# Side chains at the interface of a minibinder and RsfS

The target is ribosomal silencing factor RsfS, a bacterial protein that keeps the two ribosomal subunits from joining. The site on RsfS combines strand residues, a neighboring helical region and the loops around them. The binder is a helical miniprotein of 67 residues.

Target sequence: MLSDMESIRSTIEEIIDQNKGHDIVTFDVQNKTVIAKYMIIASGDSSRHVKALAEHVIKSLKPHDKIDVEGMDEGNWVVLNFQGIMVHIFRPEVREYYKIEELWN

Starting binder sequence: NPIKLGKKALEAAIIRFGVEYGLIKSAEQFDKVAKQLKKFSKKELEEILELVNSGKFKTMEEVLKAV

A model of the two together, with the target as the first chain:
Amino acid sequence: MLSDMESIRSTIEEIIDQNKGHDIVTFDVQNKTVIAKYMIIASGDSSRHVKALAEHVIKSLKPHDKIDVEGMDEGNWVVLNFQGIMVHIFRPEVREYYKIEELWN
Amino acid sequence: NPIKLGKKALEAAIIRFGVEYGLIKSAEQFDKVAKQLKKFSKKELEEILELVNSGKFKTMEEVLKAV
Repeated sequence: MLSDMESIRSTIEEIIDQNKGHDIVTFDVQNKTVIAKYMIIASGDSSRHVKALAEHVIKSLKPHDKIDVEGMDEGNWVVLNFQGIMVHIFRPEVREYYKIEELWN
Repeated sequence: NPIKLGKKALEAAIIRFGVEYGLIKSAEQFDKVAKQLKKFSKKELEEILELVNSGKFKTMEEVLKAV
């Protein structure tokens, strides 16, 4: 049986993929920083698509525990935090400019 | 019209550019800065990001003191 953390992480990845999110990358950062355990980074095609991806993730997780959400109004860069799993959903040009995933390469 | 970021996005951007520009040089500095940034308002984080990108500072401590 997978841990609850690994099962939740996999579920988030699947939701994003099934809803046409792309360039999905996941980092295990448990031994690299105290701010998160996993970081999932993905792209949507537009601000509307970014928001829709976030909504799908929120709907799946909200019945189970509190989820922190920021950036939803604009849809340029939405950040979700669920039990130490941070999810970053970007428009592609915003992702390319900030390159936050390079922190973990 | 500049892209508006939420507070956690601003924190991540500040750290990313802080590392790139040599203001954050170790894992200890990373976690210290990450903890310190949580204490600033969104408006202050926007100012910090501008200061990081200005190239005028040698350390993150200098940046945070200027706010």

The binder's first helix runs across the target's strand residues Glu70, Trp77 and Val79 toward the largely helical stretch from Tyr97 to Trp104. Its second helix meets the target loop containing Thr33, Val34 and Ile35.

Nothing here rests on measurement; every structure and effect is predicted. Each round modifies the reference, meaning the best design so far, and is compared with it. All substitutions are in the binder.

## 1. K8A

Lys8, in the binder's first helix, rests against the target's Glu70 and Val79 and hydrogen-bonds to Glu70 through its backbone. Our calculations indicate that K8A strongly favors complex formation with the target.

Ala8 keeps all of these contacts with only a methyl side chain. The contacts alone do not explain the gain, but a long lysine may be costly to accommodate against the strands. This variant becomes the reference.

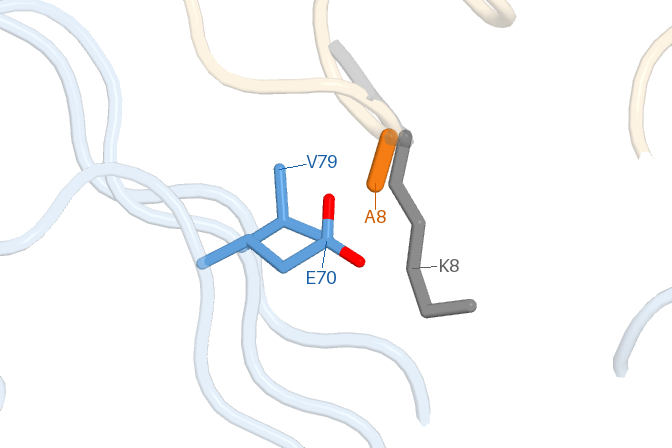
K8A beside target Glu70 and Val79, with the old side chain in gray, the new one in orange and target residues in blue. Dashes in these pictures mark polar contacts in a single prediction; the discussion ignores those that don't recur across predictions.

## 2. K7Y

The binder's Lys7 also makes a backbone hydrogen bond to target Glu70. With K7Y applied, predicted binding to the target is roughly maintained.

Tyr7 makes the same bond, which needs no particular side chain. Elsewhere, binder Lys4 loses a backbone hydrogen bond to target Asn76, and binder Ala8 and Ala13 lose some packing, apparently at little net cost. The reference keeps Lys7.

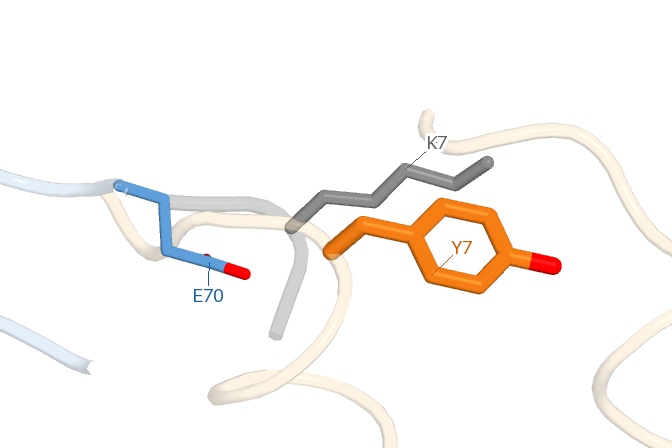
K7Y beside target Glu70.

## 3. A12K

Ala12, in the binder's first helix, lies against target Trp77. Bearing the A12K substitution, the binder is predicted to bind the target much less strongly.

The variant cannot be placed reliably on RsfS, so its contacts are unknown. Alanine probably lets the helix approach the indole ring closely, leaving no room for a long, charged side chain. Ala12 stays.

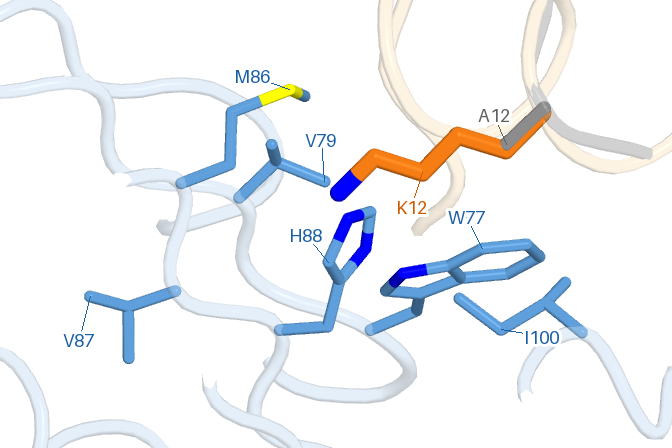
A12K, laid onto the reference pose, among target Trp77, Val79, Met86, Val87, His88 and Ile100.

## 4. V19L and F30S

Val19, in the binder's first helix, touches target Leu103, while Phe30, in the second, nestles against target Thr33, Ile35, Leu103 and Trp104. Once V19L and F30S are made, the modelled interaction with the target is undermined.

Leu19 only grazes Leu103, Ser30 has no lasting target contact, and binder Ile15 also loses its hold on Leu103. A small, polar serine is a poor match for this largely hydrophobic patch, although the effects of the two substitutions cannot be separated. Neither is kept.

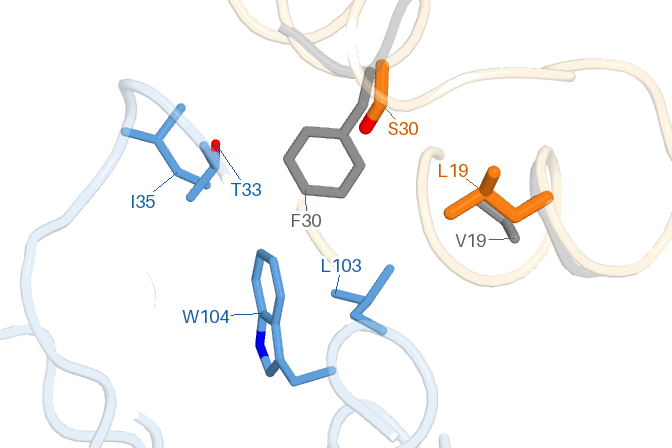
V19L and F30S with target Thr33, Ile35, Leu103 and Trp104.

## 5. A8H

The binder's Ala8 sits against target Glu70 and Val79, with its backbone bonded to Glu70. What A8H does, according to the prediction, is reduce binding.

His8 retains those contacts, but binder Ala13 leaves target Trp77 and binder Lys4 loses its bond to target Asn76. Both losses also occur in the neutral round 2, so the bulk of the imidazole ring is the likelier cause. The reference is unchanged.

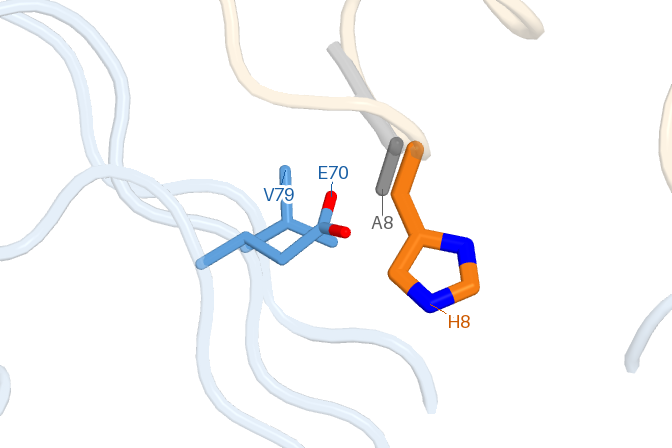
A8H beside target Glu70 and Val79.

## 6. D31I

Asp31, in the binder's second helix, touches target Thr33 and Val34, hydrogen-bonding to Thr33 and to the backbone of Val34. Our calculations indicate that D31I disfavors complex formation.

Ile31 still leans on Val34, but both hydrogen bonds disappear, as do contacts from binder Lys4 and Ala8. A hydrocarbon cannot accept hydrogen bonds as a carboxylate does, which probably leaves the target loop's polar groups less well satisfied. Asp31 is retained.

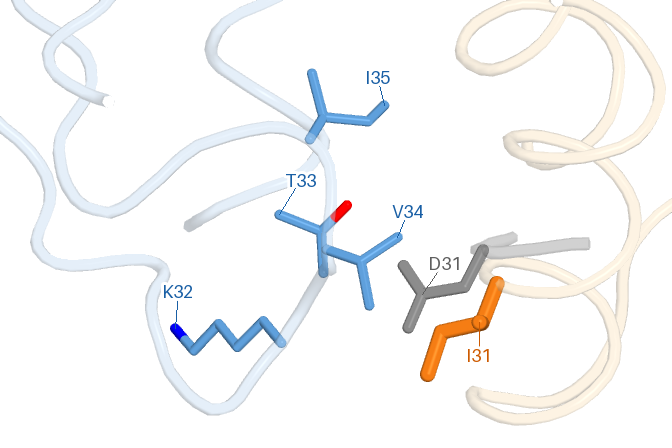
D31I beside target Lys32, Thr33, Val34 and Ile35.

## 7. R16K

From the binder's first helix, Arg16 hydrogen-bonds to the backbone of target Tyr98 and Lys99. It also lies along the target's Lys99, Ile100 and Leu103 and forms a salt bridge with Glu102. With R16K applied, binding is expected to be enhanced.

Lys16 gives up the bond to Lys99, keeps the other interactions and now also packs against Glu102. The slimmer cation may fit this spot better, even though binder Glu20 now sits near the like-charged Glu102. Notice that losing a hydrogen bond need not make a design worse. R16K joins K8A in the reference.

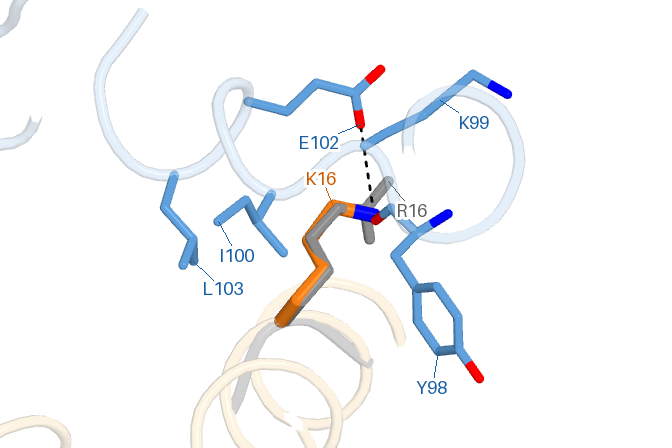
R16K among target Tyr98, Lys99, Ile100, Glu102 and Leu103.

## 8. A8R

In the new reference, binder Ala8 still contacts target Glu70 and Val79. Bearing the A8R substitution, the binder is computed to bind far less strongly.

Arg8 keeps the packing and the backbone hydrogen bond but forms no salt bridge with Glu70. A nearby opposite charge does not guarantee an ion pair, and the added bulk seems to go unrewarded. Ala8 stays.

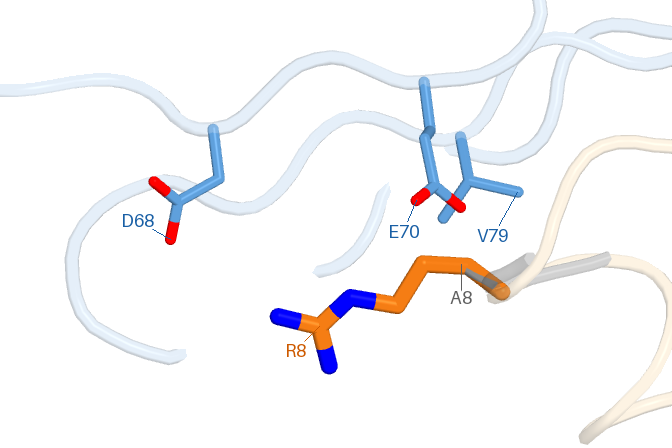
A8R with target Asp68, Glu70 and Val79.

## 9. N1S

Asn1 begins the binder's opening loop and has no persistent contact with RsfS. Once N1S is made, the predicted interaction is preserved much as in the reference.

Ser1 merely brushes target Tyr98. Exchanging small polar residues at a chain end probably changes too little of the interface to matter. The substitution is not carried forward.

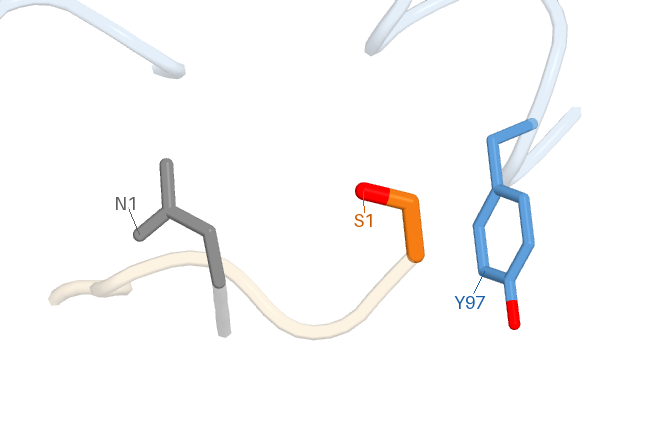
N1S near target Tyr97, with the reference binder laid onto the variant's pose.

## 10. A8K

This substitution returns the starting lysine to the place where binder Ala8 meets target Glu70 and Val79. What A8K does, basically, is sharply reduce predicted binding.

Lys8 has the same partners as alanine, and binder Glu20 is no longer close to target Glu102, which should if anything help. The result mirrors round 1, suggesting that the preference for a short side chain holds with either arginine or lysine at binder position 16. The reference stands.

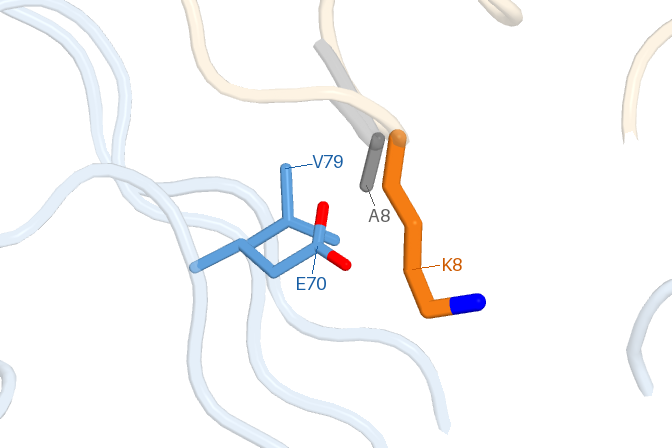
A8K beside target Glu70 and Val79.

## 11. A8F

Here an aromatic side chain replaces binder Ala8 against target Glu70 and Val79. Our calculations indicate that A8F strongly disfavors complex formation.

Phe8 keeps alanine's contacts and reaches target Met86 as well. However, binder Lys4 loses its bond to target Asn76, and binder Ala13 and Asp31 stop packing against target Trp77 and Thr33, respectively. The ring may nudge the binder out of position. Since charged and uncharged replacements both do poorly, size looks like the shared problem. Ala8 remains.

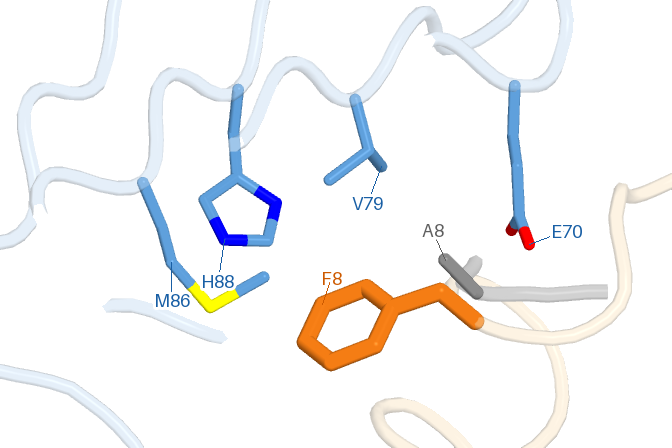
A8F with target Glu70, Val79, Met86 and His88.

## 12. A9Y

Ala9, in the binder's first helix, rests on target Trp77. With A9Y applied, binding is expected to be greatly reduced.

No trustworthy bound arrangement emerges, so there are no new contacts to interpret. Ala9 lies about one helical turn from Ala12, and the two plausibly share a flat face that cannot take a large side chain. The reference keeps Ala9.

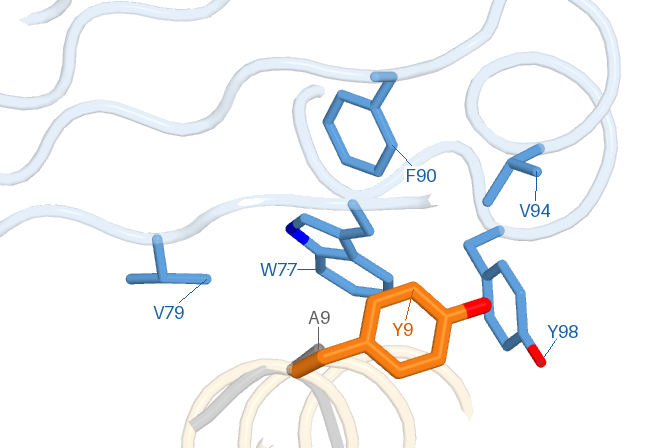
A9Y, laid onto the reference pose, among target Trp77, Val79, Phe90, Val94 and Tyr98.

## 13. G6S and A8K

Gly6, in the loop just before the binder's first helix, skims target Glu70 and Gly71, while binder Ala8 contacts Glu70 and Val79. Bearing G6S and A8K, the binder is predicted to bind less strongly.

Ser6 packs against Glu70 and hydrogen-bonds to it, and Lys8 adds a salt bridge to the same residue. Binder Lys4 loses its bond to target Asn76, and binder Phe17 leaves target Tyr97. The penalty is smaller than for A8K alone in round 10, suggesting that serine partly offsets the lysine. The pair is not adopted.

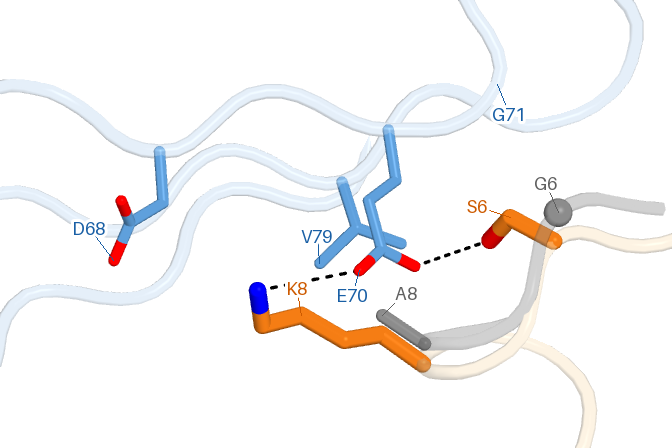
G6S and A8K with target Asp68, Glu70, Gly71 and Val79.

## 14. F17G

Phe17, in the binder's first helix, lies against target Tyr97 and Tyr98. Once F17G is made, the modelled interaction is severely undermined.

Gly17 makes no stable contact with the target, and binder Lys16 loses its hydrogen bond to the Tyr98 backbone, although binder Ile3 gains contact with target Val94. Removing the ring sacrifices aromatic packing, and glycine's flexibility may also loosen the helix. Phe17 is retained.

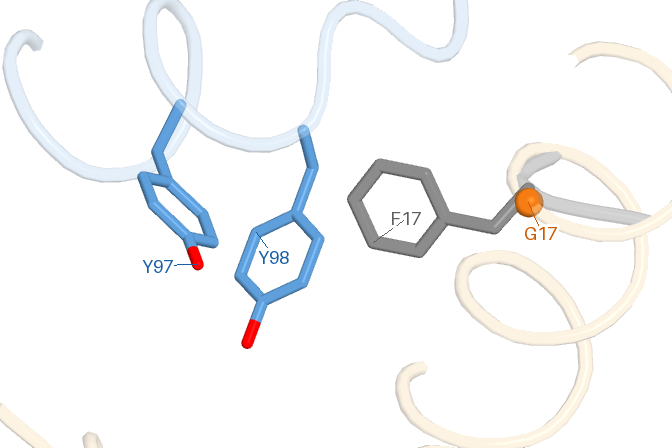
F17G beside target Tyr97 and Tyr98.

## 15. K16I and F30I

Binder Lys16 bonds to the backbone of target Tyr98, pairs with Glu102 and lies along their neighbors. Binder Phe30 covers target Thr33, Ile35, Leu103 and Trp104. What K16I and F30I do together is greatly reduce computed binding.

Ile16 touches target Tyr98, Ile100 and Leu103 but can form neither the hydrogen bond nor the salt bridge. Ile30 scarcely reaches Thr33 and Ile35, though binder Ala34 now meets Ile35. Lost polar pairing, lost hydrophobic coverage or both could be responsible. Neither substitution is kept.

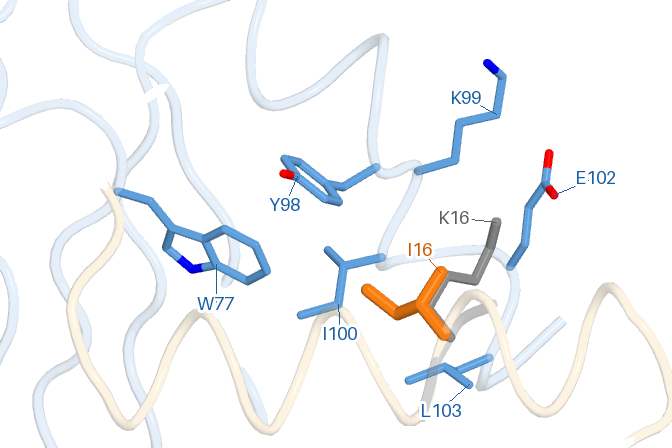
K16I among target Trp77, Tyr98, Lys99, Ile100, Glu102 and Leu103.

## 16. F17L and L49Y

Binder Phe17 contacts target Tyr97 and Tyr98, whereas Leu49, in the binder's third helix, only just reaches Tyr98. Our calculations indicate that F17L with L49Y strongly disfavors complex formation.

The variant's placement is too uncertain for contacts to explain the result. Leucine may be an inadequate substitute for the flat ring, or the new tyrosine may crowd the binder's own fold. The reference is unchanged.

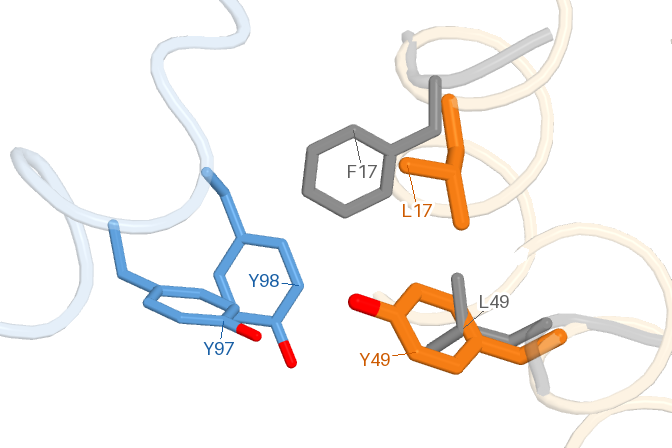
F17L and L49Y with target Tyr97 and Tyr98.

## 17. G6S and E50D

Binder Gly6 lightly touches target Glu70 and Gly71, and Glu50, in the binder's third helix, has no sustained target contact. With G6S and E50D applied, predicted binding is enhanced.

Ser6 settles against Glu70, this time without the hydrogen bond, while Asp50 still finds no steady partner on RsfS. As in round 13, binder Lys4 loses its bond to target Asn76 and binder Phe17 leaves target Tyr97. The added packing and the comparison of rounds 10 and 13 make serine a plausible contributor, but neither substitution is tested alone. Both enter the reference.

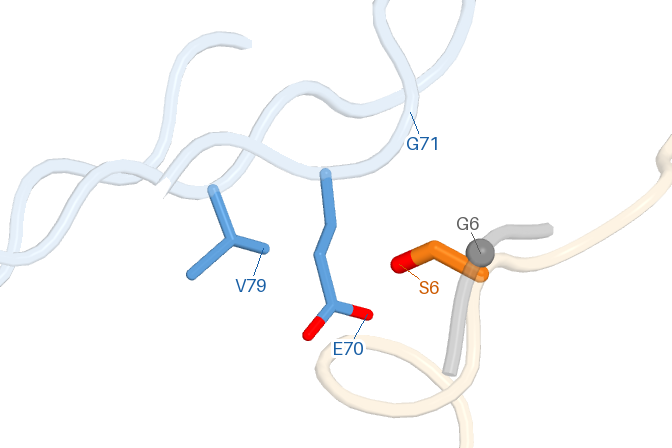
G6S beside target Glu70, Gly71 and Val79.

## The resulting design

The best design overall comes from round 17 and carries G6S, K8A, R16K and E50D. It ranks far above the start in the predictions, and its interface is modelled with confidence.

Final binder sequence: NPIKLSKAALEAAIIKFGVEYGLIKSAEQFDKVAKQLKKFSKKELEEILDLVNSGKFKTMEEVLKAV

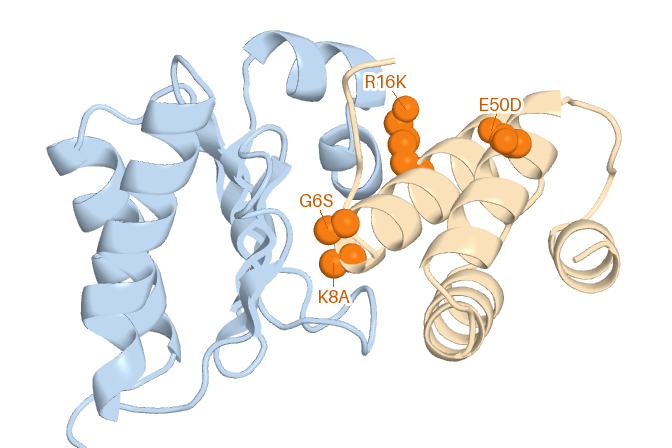
The whole final complex, with the target in pale blue, the binder in pale orange and side chains that differ from the start as orange spheres.

## What RsfS wants from a binder

Over the target's Glu70, Trp77 and Val79, the predictions favor a low-profile helix face, with alanine at binder positions 8, 9 and 12 and backbone hydrogen bonds from positions 7 and 8 to Glu70. Serine appears to suit position 6, while positions 1 and 7 each tolerate the one alternative tried.

Toward the target's helical region, they favor larger side chains. Binder position 16 does better with lysine than arginine, engaging target Glu102 and the Tyr98 backbone, and position 17 suits a phenylalanine against Tyr98. On the binder's second helix, Asp31 supplies hydrogen bonds to target Thr33 and Val34. Binder Phe30 appears to suit the hydrophobic patch of target Ile35, Leu103 and Trp104, though that evidence comes only from paired substitutions.

The predictions argue against adding bulk at binder positions 8, 9 or 12, even for an extra contact or a complementary charge. They also discourage stripping away the aromatic side chains or replacing the hydrogen-bonding ones with hydrocarbons.